# Side-chain changes in a minibinder against TEN1

The binder covered a surface of TEN1, a telomere-capping protein from Sordariomycetes, where strands carrying nonpolar and basic side chains were flanked by proline-containing loops and a C-terminal helix. The 77-residue minibinder met this surface mainly through its first two helices. All structures and binding outcomes here were computed, and none was measured.

Target sequence: MSRGPLPTQLCLLSDLLSKSPGAKVRFLGCVTSYSTVSAVLTLKHDFPQGSNVTALVDVSLLLETLKSAETSIGEWVNVIGYVTPAPSGTRTRGTSRNPQNVAIQALLLYSAGPLNVQRYETNFGAD

Starting design and first lead: ENVYERMIDLFYRYAAKGDEELAADIYEDLKMHVKLSDDPTKKFLTSVIISILKQMGVDTSEFEKELQKLIEEDEQN

Co-folded model of the target and the binder:
Amino acid sequence: MSRGPLPTQLCLLSDLLSKSPGAKVRFLGCVTSYSTVSAVLTLKHDFPQGSNVTALVDVSLLLETLKSAETSIGEWVNVIGYVTPAPSGTRTRGTSRNPQNVAIQALLLYSAGPLNVQRYETNFGAD
Amino acid sequence: ENVYERMIDLFYRYAAKGDEELAADIYEDLKMHVKLSDDPTKKFLTSVIISILKQMGVDTSEFEKELQKLIEEDEQN
């Protein structure tokens, strides 16, 4: 059994729905909105095409170190964090069978810069 | 601004704090950017990875070979 920390496996944002709360995740997403009041970034990555998953990323632990580019709409960012439980109350109302939002607690978030997103997708699309 | 300066700074910051899990994740992202980037960016990031590995006492010969190839191609232009 290997010793030392294994890196978090890279997954697609669209695969976040398959992850259990508490799972550590590493993924790429594009900023579609940012709420300074709640400290939540909304990220999407439409791959495979037609995916309709939104990551709601809590950046409250990062506020003192975030750069303005990292919260700009249209910016691609790398996220390292963990899946958090659905908001309270969802289960008591017969939660939709197709929830499209996944809550993430960010541990770290930084710009992907000039990353070629098409090449990124080709690596996963070859599966 | 240079997004890679941010990524490199974060790597060294978390490595210095002893947060090996986050440092390993950032290192994997650096390697991903080498793989997916154009040749000038590959050259720069490969040199960064060599510096990281040297500080860790890890063999760098494969990355040094790749860097030398990129330098030779750049000098021919």
């Amino acid at each position: 059994m290997s010793r030392g920390p294994l890196p978090t496996q890279l997954c697609l944002l669209s695969d976040l729905l398959s992850k259990s709360p508490g799972a550590k995740v590493r993924f790429l997403g594009c900023v579609t909105s940012y709420s300074t009041v709640s400290a939540v970034l909304t990220l999407k990555h439409d791959f495979p095409q037609g995916s309709n998953v939104t990551a709601l990323v809590d950046v409250s632990l990062l506020l003192e170190t975030l750069k303005s580019a990292e919260t700009s709409i249209g910016e691609w960012v790398n996220v390292i964090g963990y899946v958090t439980p659905a908001p309270s109350g969802t289960r008591t109302r017969g939660t939709s069978r197709n929830p499209q939002n996944v809550a993430i607690q960010a541990l770290l978030l930084y710009s992907a810069g000039p990353l070629n997103v098409q090449r990124y997708e080709t690596n996963f699309g070859a599966d | 601004e240079n997004v890679y300066e941010r990524m490199i700074d974060l790597f060294y910051r978390y490595a210095a704090k002893g947060d090996e899990e986050l440092a390993a994740d950032i290192y994997e992202d650096l390697k991903m950017h080498v793989k997916l980037s154009d040749d000038p960016t590959k050259k720069f990031l490969t040199s960064v990875i060599i510096s990281i590995l040297k500080q860790m006492g890890v063999d760098t010969s494969e990355f040094e070979k790749e860097l030398q190839k990129l330098i030779e191609e750049d000098e021919q232009n």

## Arg6Trp, Asp29Leu, Met32Leu

Binder Arg6, in helix 1, formed a salt bridge with target Glu70. In helix 2, Asp29 paired with target Arg26, and Met32 touched target Tyr120. Replacing them gave a large predicted loss. No reliable pose emerged, possibly because nonpolar side chains could not sustain the salt bridges.

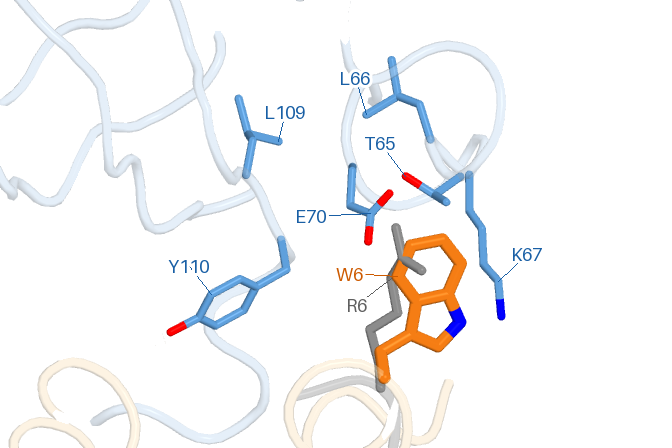
Arg6Trp near target Thr65 and Glu70, with the old side chain gray, the new one orange and target residues blue. Here and below, any dashes link polar atoms that lie close in one sampled model; the discussion ignores those that don't recur across predictions.

## Val3Leu, Glu20Leu, Leu22Tyr

Binder Val3 lay against target Ser111 and Gly113, Glu20 against target Pro5, and Leu22 against target Ile80. The predicted loss was large. Leu3 gave up target Ser111 and Tyr22 shifted to target Leu107, suggesting that the bulkier residues fitted poorly.

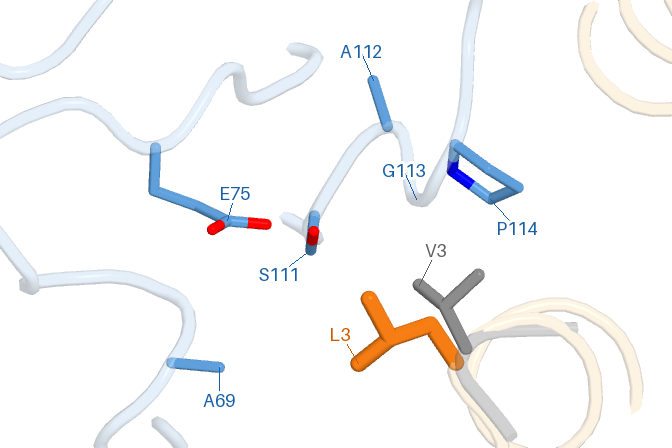
Val3Leu beside target Ser111 and Gly113.

## Glu21Gln, Glu28Met, Leu36His

Along binder helix 2, Glu21 paired with target Lys24, Glu28 touched target Pro7, and Leu36 sat among target Leu115, Arg119, Tyr120 and Asn123. A large predicted loss followed. Without a dependable pose, the cause remained unclear.

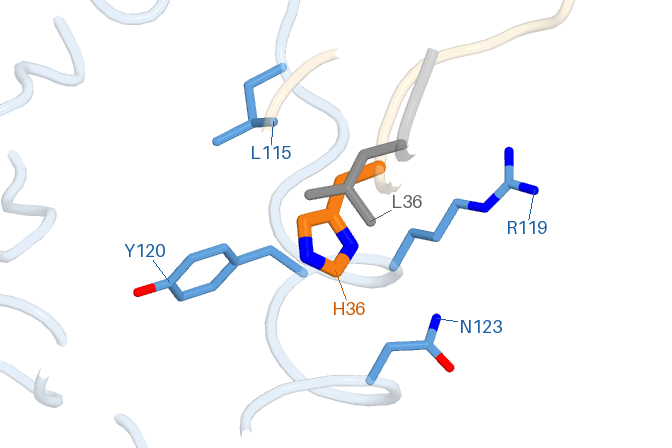
Leu36His among target Leu115, Arg119 and Tyr120.

## Arg6Asn, Glu21Lys, Leu36Met

This mutant changed the binder's partners for target Glu70 and Lys24, and the leucine beside target Leu115. It showed a predicted loss. Met36 preserved the packing, but Asn6 only hydrogen-bonded to target Glu70, and Lys21 could not pair with target Lys24. Weaker charge complementarity was a plausible cause.

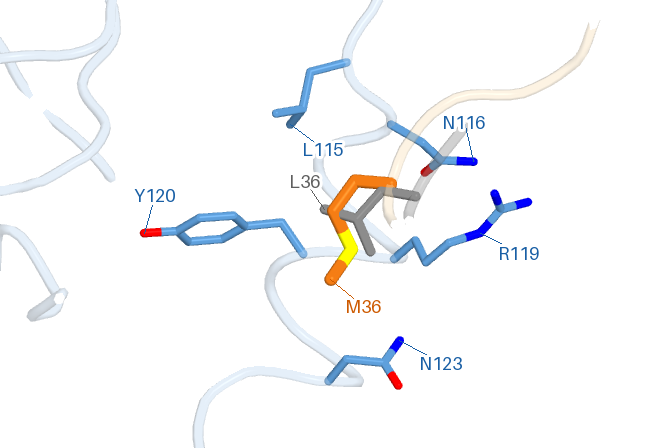
Leu36Met near target Leu115, Asn116 and Arg119.

## Leu10Asp, Ala15Thr, Leu36Tyr

Binder Leu10 rested on target Leu108 and Tyr110, Ala15 had no lasting contact, and Leu36 faced the target's C-terminal helix. A predicted gain made this mutant the current lead. Asp10 hydrogen-bonded to target Tyr110, while Tyr36 kept most of the packing and hydrogen-bonded to the target backbone at Asn116 and Asn123. These polar contacts may have helped, although no change was tested alone.

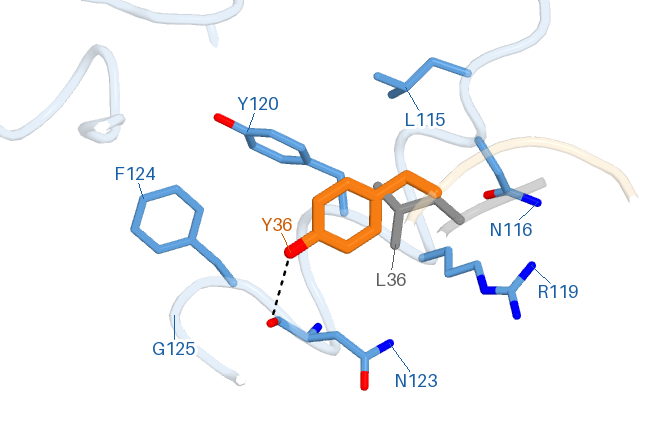
Leu36Tyr among target Leu115, Tyr120 and Asn123.

## Arg6Phe, Leu22Phe, Glu28Gln

In the current lead, Arg6 engaged target Glu70, Tyr110 and the Leu109 backbone. Binder Leu22 only grazed the target strands, and Glu28 touched target Pro7. The result was a large predicted loss, with no trustworthy pose. Phenylalanine's inability to replace arginine's polar bonds may have contributed.

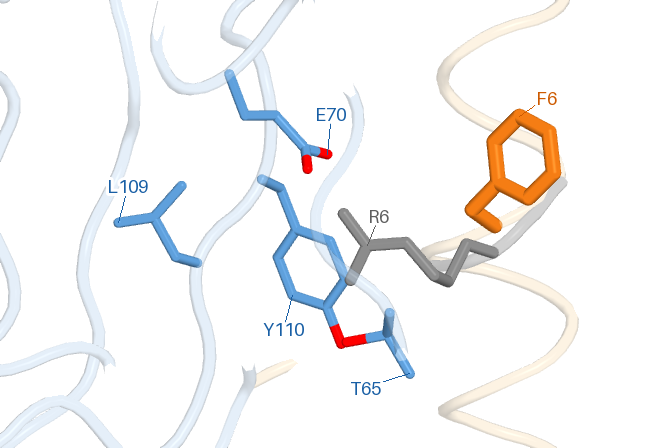
Arg6Phe overlaid on the earlier pose, near target Glu70 and Tyr110.

## Tyr4Ile, Tyr14Phe, Tyr36Met

These binder tyrosines touched target Pro114, Leu108 and the C-terminal helix, respectively. Changing them brought a predicted loss. Phe14 kept its contact, but Ile4 left the target, and Met36 lacked the hydrogen bond to target Asn123. Either missing interaction could have mattered.

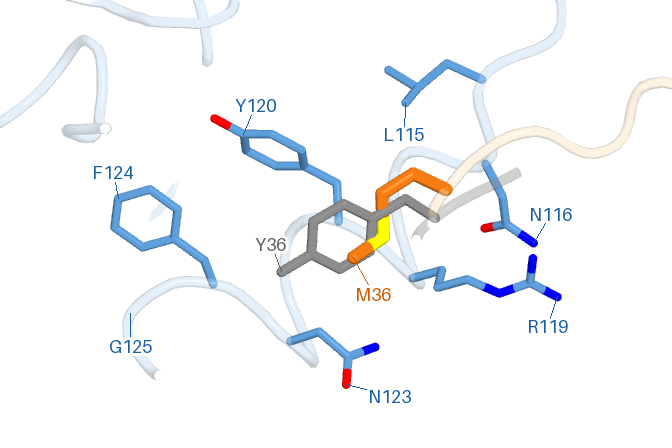
Tyr36Met near target Leu115, Tyr120 and Asn123.

## Glu21Lys, Lys35Glu, Asp38Pro

Binder Glu21 paired with target Lys24, Lys35 hydrogen-bonded to the backbone of target Ala126, and loop residue Asp38 brushed target Pro114. The mutant suffered a large predicted loss and could not be placed reliably. The charge reversals may have caused repulsion, or proline may have distorted the loop.

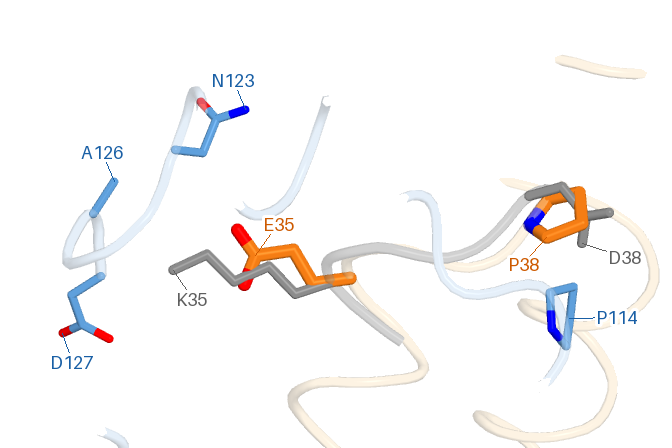
Lys35Glu and Asp38Pro overlaid on the earlier pose, near target Pro114, Ala126 and Asp127.

## Asp10Val, Asp29Tyr, Tyr36Trp

Binder Asp10, Asp29 and Tyr36 made polar contacts with target Tyr110, Arg26 and Asn123, respectively. Their replacement produced a large predicted loss. Those polar bonds disappeared, although Tyr29 packed broadly on the target strands and hydrogen-bonded to their backbone. The added contacts apparently did not compensate.

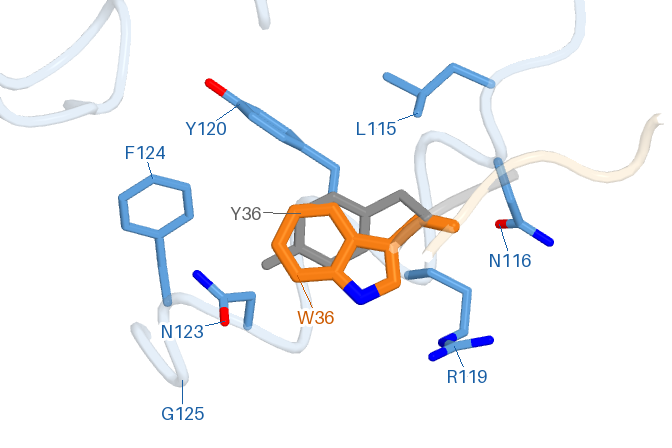
Tyr36Trp near target Arg119, Tyr120 and Asn123.

## Arg6Lys, Glu20Ile, Glu28Lys

Binder Arg6 bridged to target Glu70, while Glu20 and Glu28 lay on target Pro5 and Pro7. The predicted loss was large, and the pose uncertain. Lys6 may have lacked arginine's hydrogen-bonding geometry, or Lys28 may have been repelled by basic target residues.

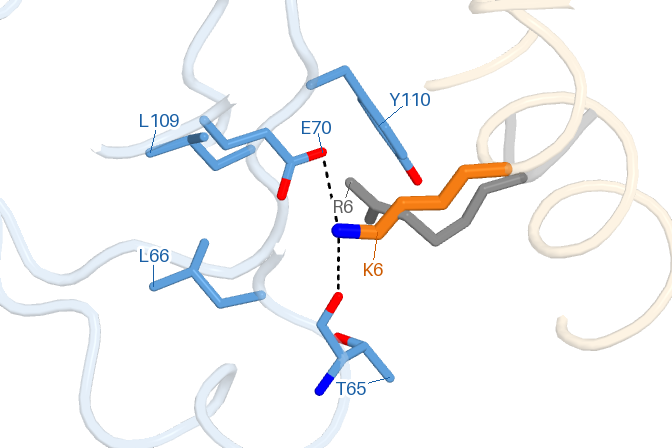
Arg6Lys near target Glu70, Leu109 and Tyr110.

## Arg6Ala, Met32Lys, Tyr36Asn

Besides the partner of target Glu70, this mutant changed binder Met32, which touched target Leu10, Asn78 and Leu115, and Tyr36, which also met target Leu115. A large predicted loss left no credible pose. Lost side-chain contacts and a charge in a nonpolar patch were possible reasons.

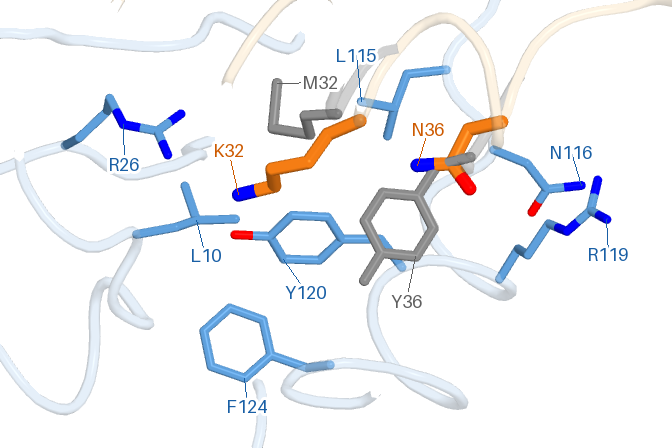
Tyr36Asn and Met32Lys overlaid on the earlier pose, near target Leu10, Leu115 and Tyr120.

## Asp25Ser, Glu28Arg, Tyr36Phe

Binder Asp25 hydrogen-bonded to target Thr8 and paired with target Lys24. Glu28 touched target Pro7, and Tyr36 bonded to target Asn123. These changes caused a large predicted loss, with no settled pose. Removing acids opposite a basic surface probably hurt, though the missing tyrosine hydroxyl could also have mattered.

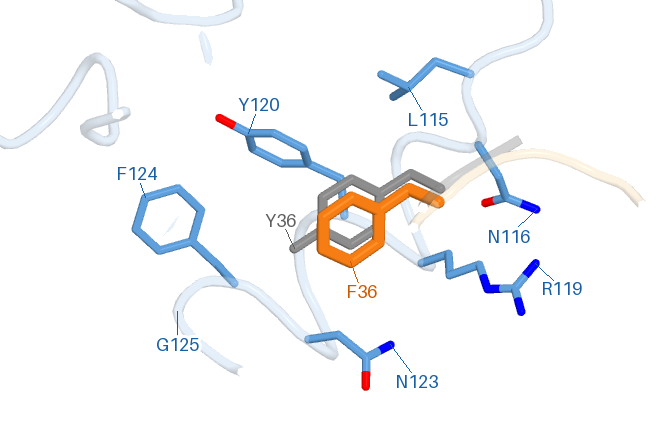
Tyr36Phe overlaid on the earlier pose, near target Tyr120 and Asn123.

## Arg6Tyr, Asp29Trp, His33Gln

Binder Arg6 and Asp29 paired with target Glu70 and Arg26, and His33 rested on target Ala112 and Leu115. The outcome was a large predicted loss. Tyr6 and Trp29 still packed against the target but formed no salt bridges, and both Gln33 and Met32 lost target Leu115. The bulky tryptophan may have disturbed neighboring packing.

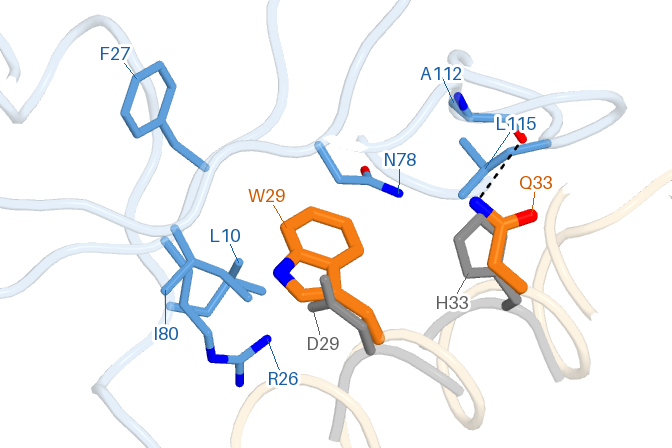
Asp29Trp and His33Gln near target Arg26, Asn78 and Ala112.

## Ala16Ser, Met32Leu, His33Asn

Binder Ala16 made no stable contact, Met32 touched target Leu10, Asn78 and Leu115, and His33 met target Ala112 and Leu115. This mutant achieved a predicted gain and became the current lead. Leu32 sat among target Leu10, Leu115 and Tyr120, Asn33 made only faint contact, and binder Ile26 reached target Tyr110. A better nonpolar fit was plausible, but the changes were not separated, and Met32Leu had earlier been part of a large predicted loss.

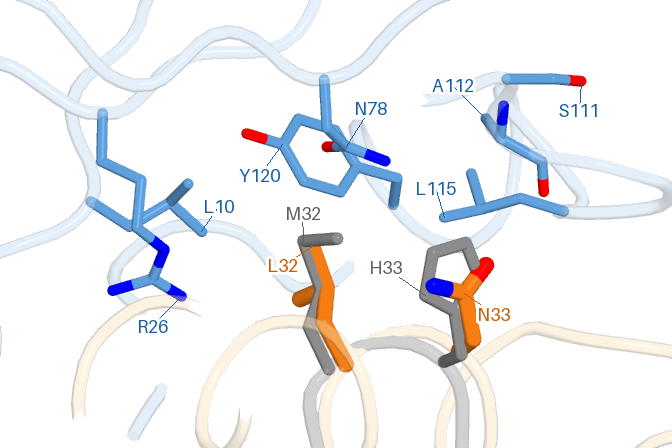
Met32Leu and His33Asn near target Leu10, Leu115 and Tyr120.

## Glu20Tyr, Ile26Val, Asp29Thr

Binder Glu20 touched target Pro5, Ile26 spanned target Leu108 and Tyr110, and Asp29 paired with target Arg26. A predicted loss resulted. Tyr20 kept its contact, but Val26 no longer reached target Leu108, and Thr29 traded the salt bridge for contact with target Asn78. The latter changes seemed the likelier cause.

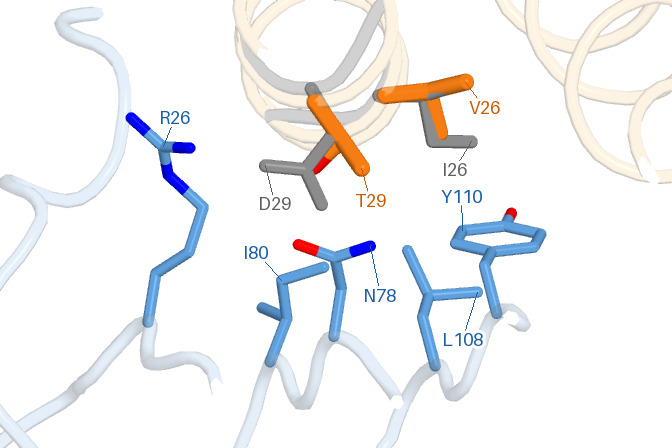
Asp29Thr and Ile26Val near target Arg26, Leu108 and Tyr110.

## Ile26Val, Asp29Thr, Glu62Asp

The binder's partners for target Leu108 and Arg26 were changed again, now with Glu62, which lay outside the interface in helix 4. This also gave a predicted loss. Val26 and Thr29 behaved as before, which pointed toward the shared pair.

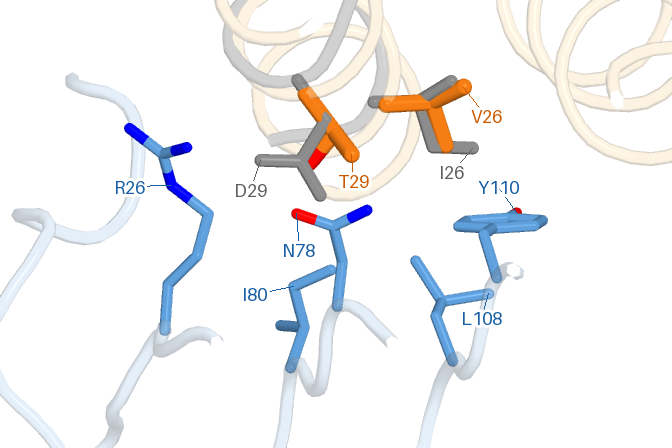
Asp29Thr and Ile26Val near target Arg26, Asn78 and Leu108.

## Glu20Tyr, Ser47Arg, Gln76Asn

Binder Glu20 rested on target Pro5, whereas Ser47 and Gln76, in helices 3 and 4, had no persistent contacts. The prediction was essentially unchanged. Tyr20 still met target Pro5, suggesting that this position did not need a charge.

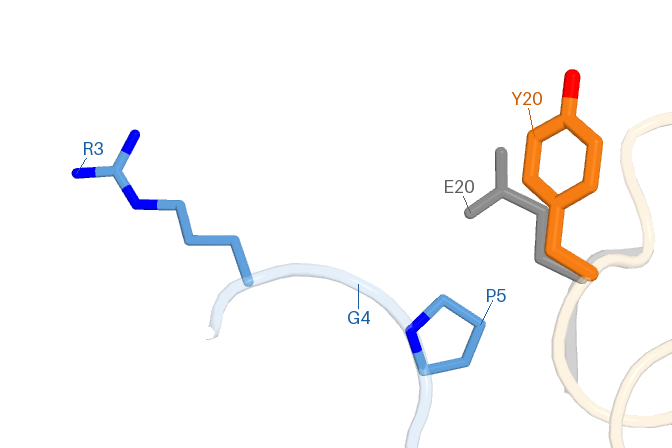
Glu20Tyr beside target Arg3, Gly4 and Pro5.

## Glu5Leu, Ile26Val, Asp29Thr

Binder Glu5 had no regular partner, Ile26 touched target Leu108 and Tyr110, and Asp29 bridged to target Arg26. Neither a clear gain nor a clear loss was predicted. Val26 and Thr29 repeated their earlier contacts, but binder Asn33 now hydrogen-bonded to target Asn78, perhaps compensating. The contacts did not explain any role for Leu5.

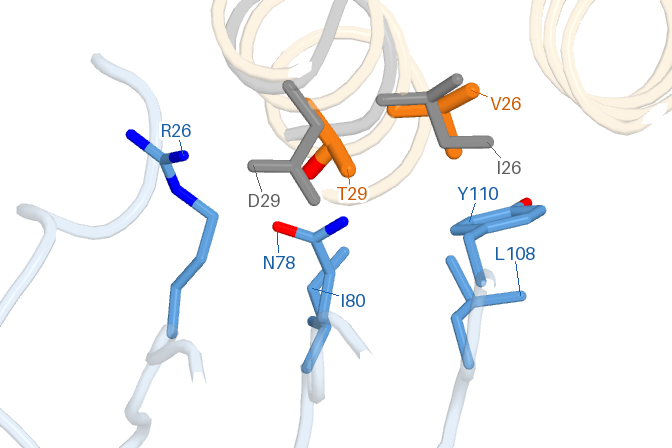
Asp29Thr and Ile26Val near target Asn78, Ile80 and Tyr110.

## Asp29Thr, Thr41Lys, Glu62Asp

Binder Asp29 paired with target Arg26, Thr41 touched target Pro114, and Glu62 lay off the interface. The mutant was predicted to be about level with the current lead, which was retained. Lys41 lost its contact, Thr29 met target Asn78, and binder Asn33 hydrogen-bonded to target Asn78 and the Ser111 backbone. The salt bridge thus appeared replaceable in this setting.

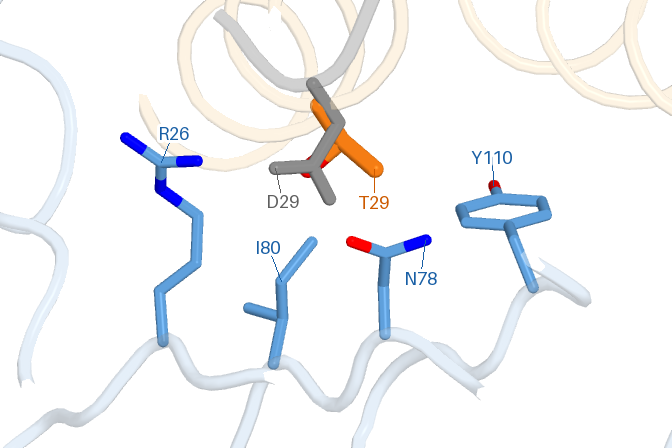
Asp29Thr near target Arg26 and Asn78.

## The final design and what the predictions favored

The best design was the Ala16Ser, Met32Leu, His33Asn mutant, which also carried Leu10Asp, Ala15Thr and Leu36Tyr. Its interface was modelled with confidence.

Final sequence: ENVYERMIDDFYRYTSKGDEELAADIYEDLKLNVKYSDDPTKKFLTSVIISILKQMGVDTSEFEKELQKLIEEDEQN

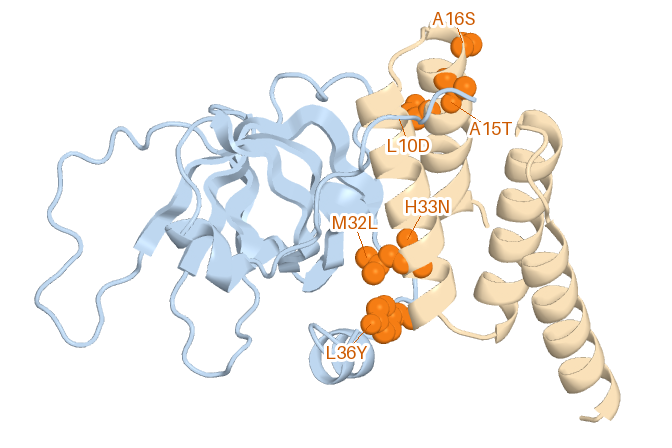
The final complex, with the target pale blue, the binder pale orange and side chains that differ from the start as orange spheres.

Because changes came in groups, preferences at single positions remained inferences. The predictions favored nonpolar packing along binder helix 2: isoleucine at 26 against target Leu108 and Tyr110, leucine at 32 against target Leu10, Leu115 and Tyr120, and tyrosine at 36, able both to pack and to hydrogen-bond at the target's C-terminal helix. Around this packing they favored matched polar groups: binder Arg6 for target Glu70, Asp10 for target Tyr110, and Asp25 for target Thr8 and Lys24. Binder position 29 suited a small polar residue, with aspartate facing target Arg26 and threonine sometimes tolerated, while position 20 accepted tyrosine.

The predictions disfavored mutants that replaced binder Arg6, put large or nonpolar residues at 29, or placed positive charges at 21, 28 or 32. Extra bulk at the expense of polar bonds was a trade to avoid.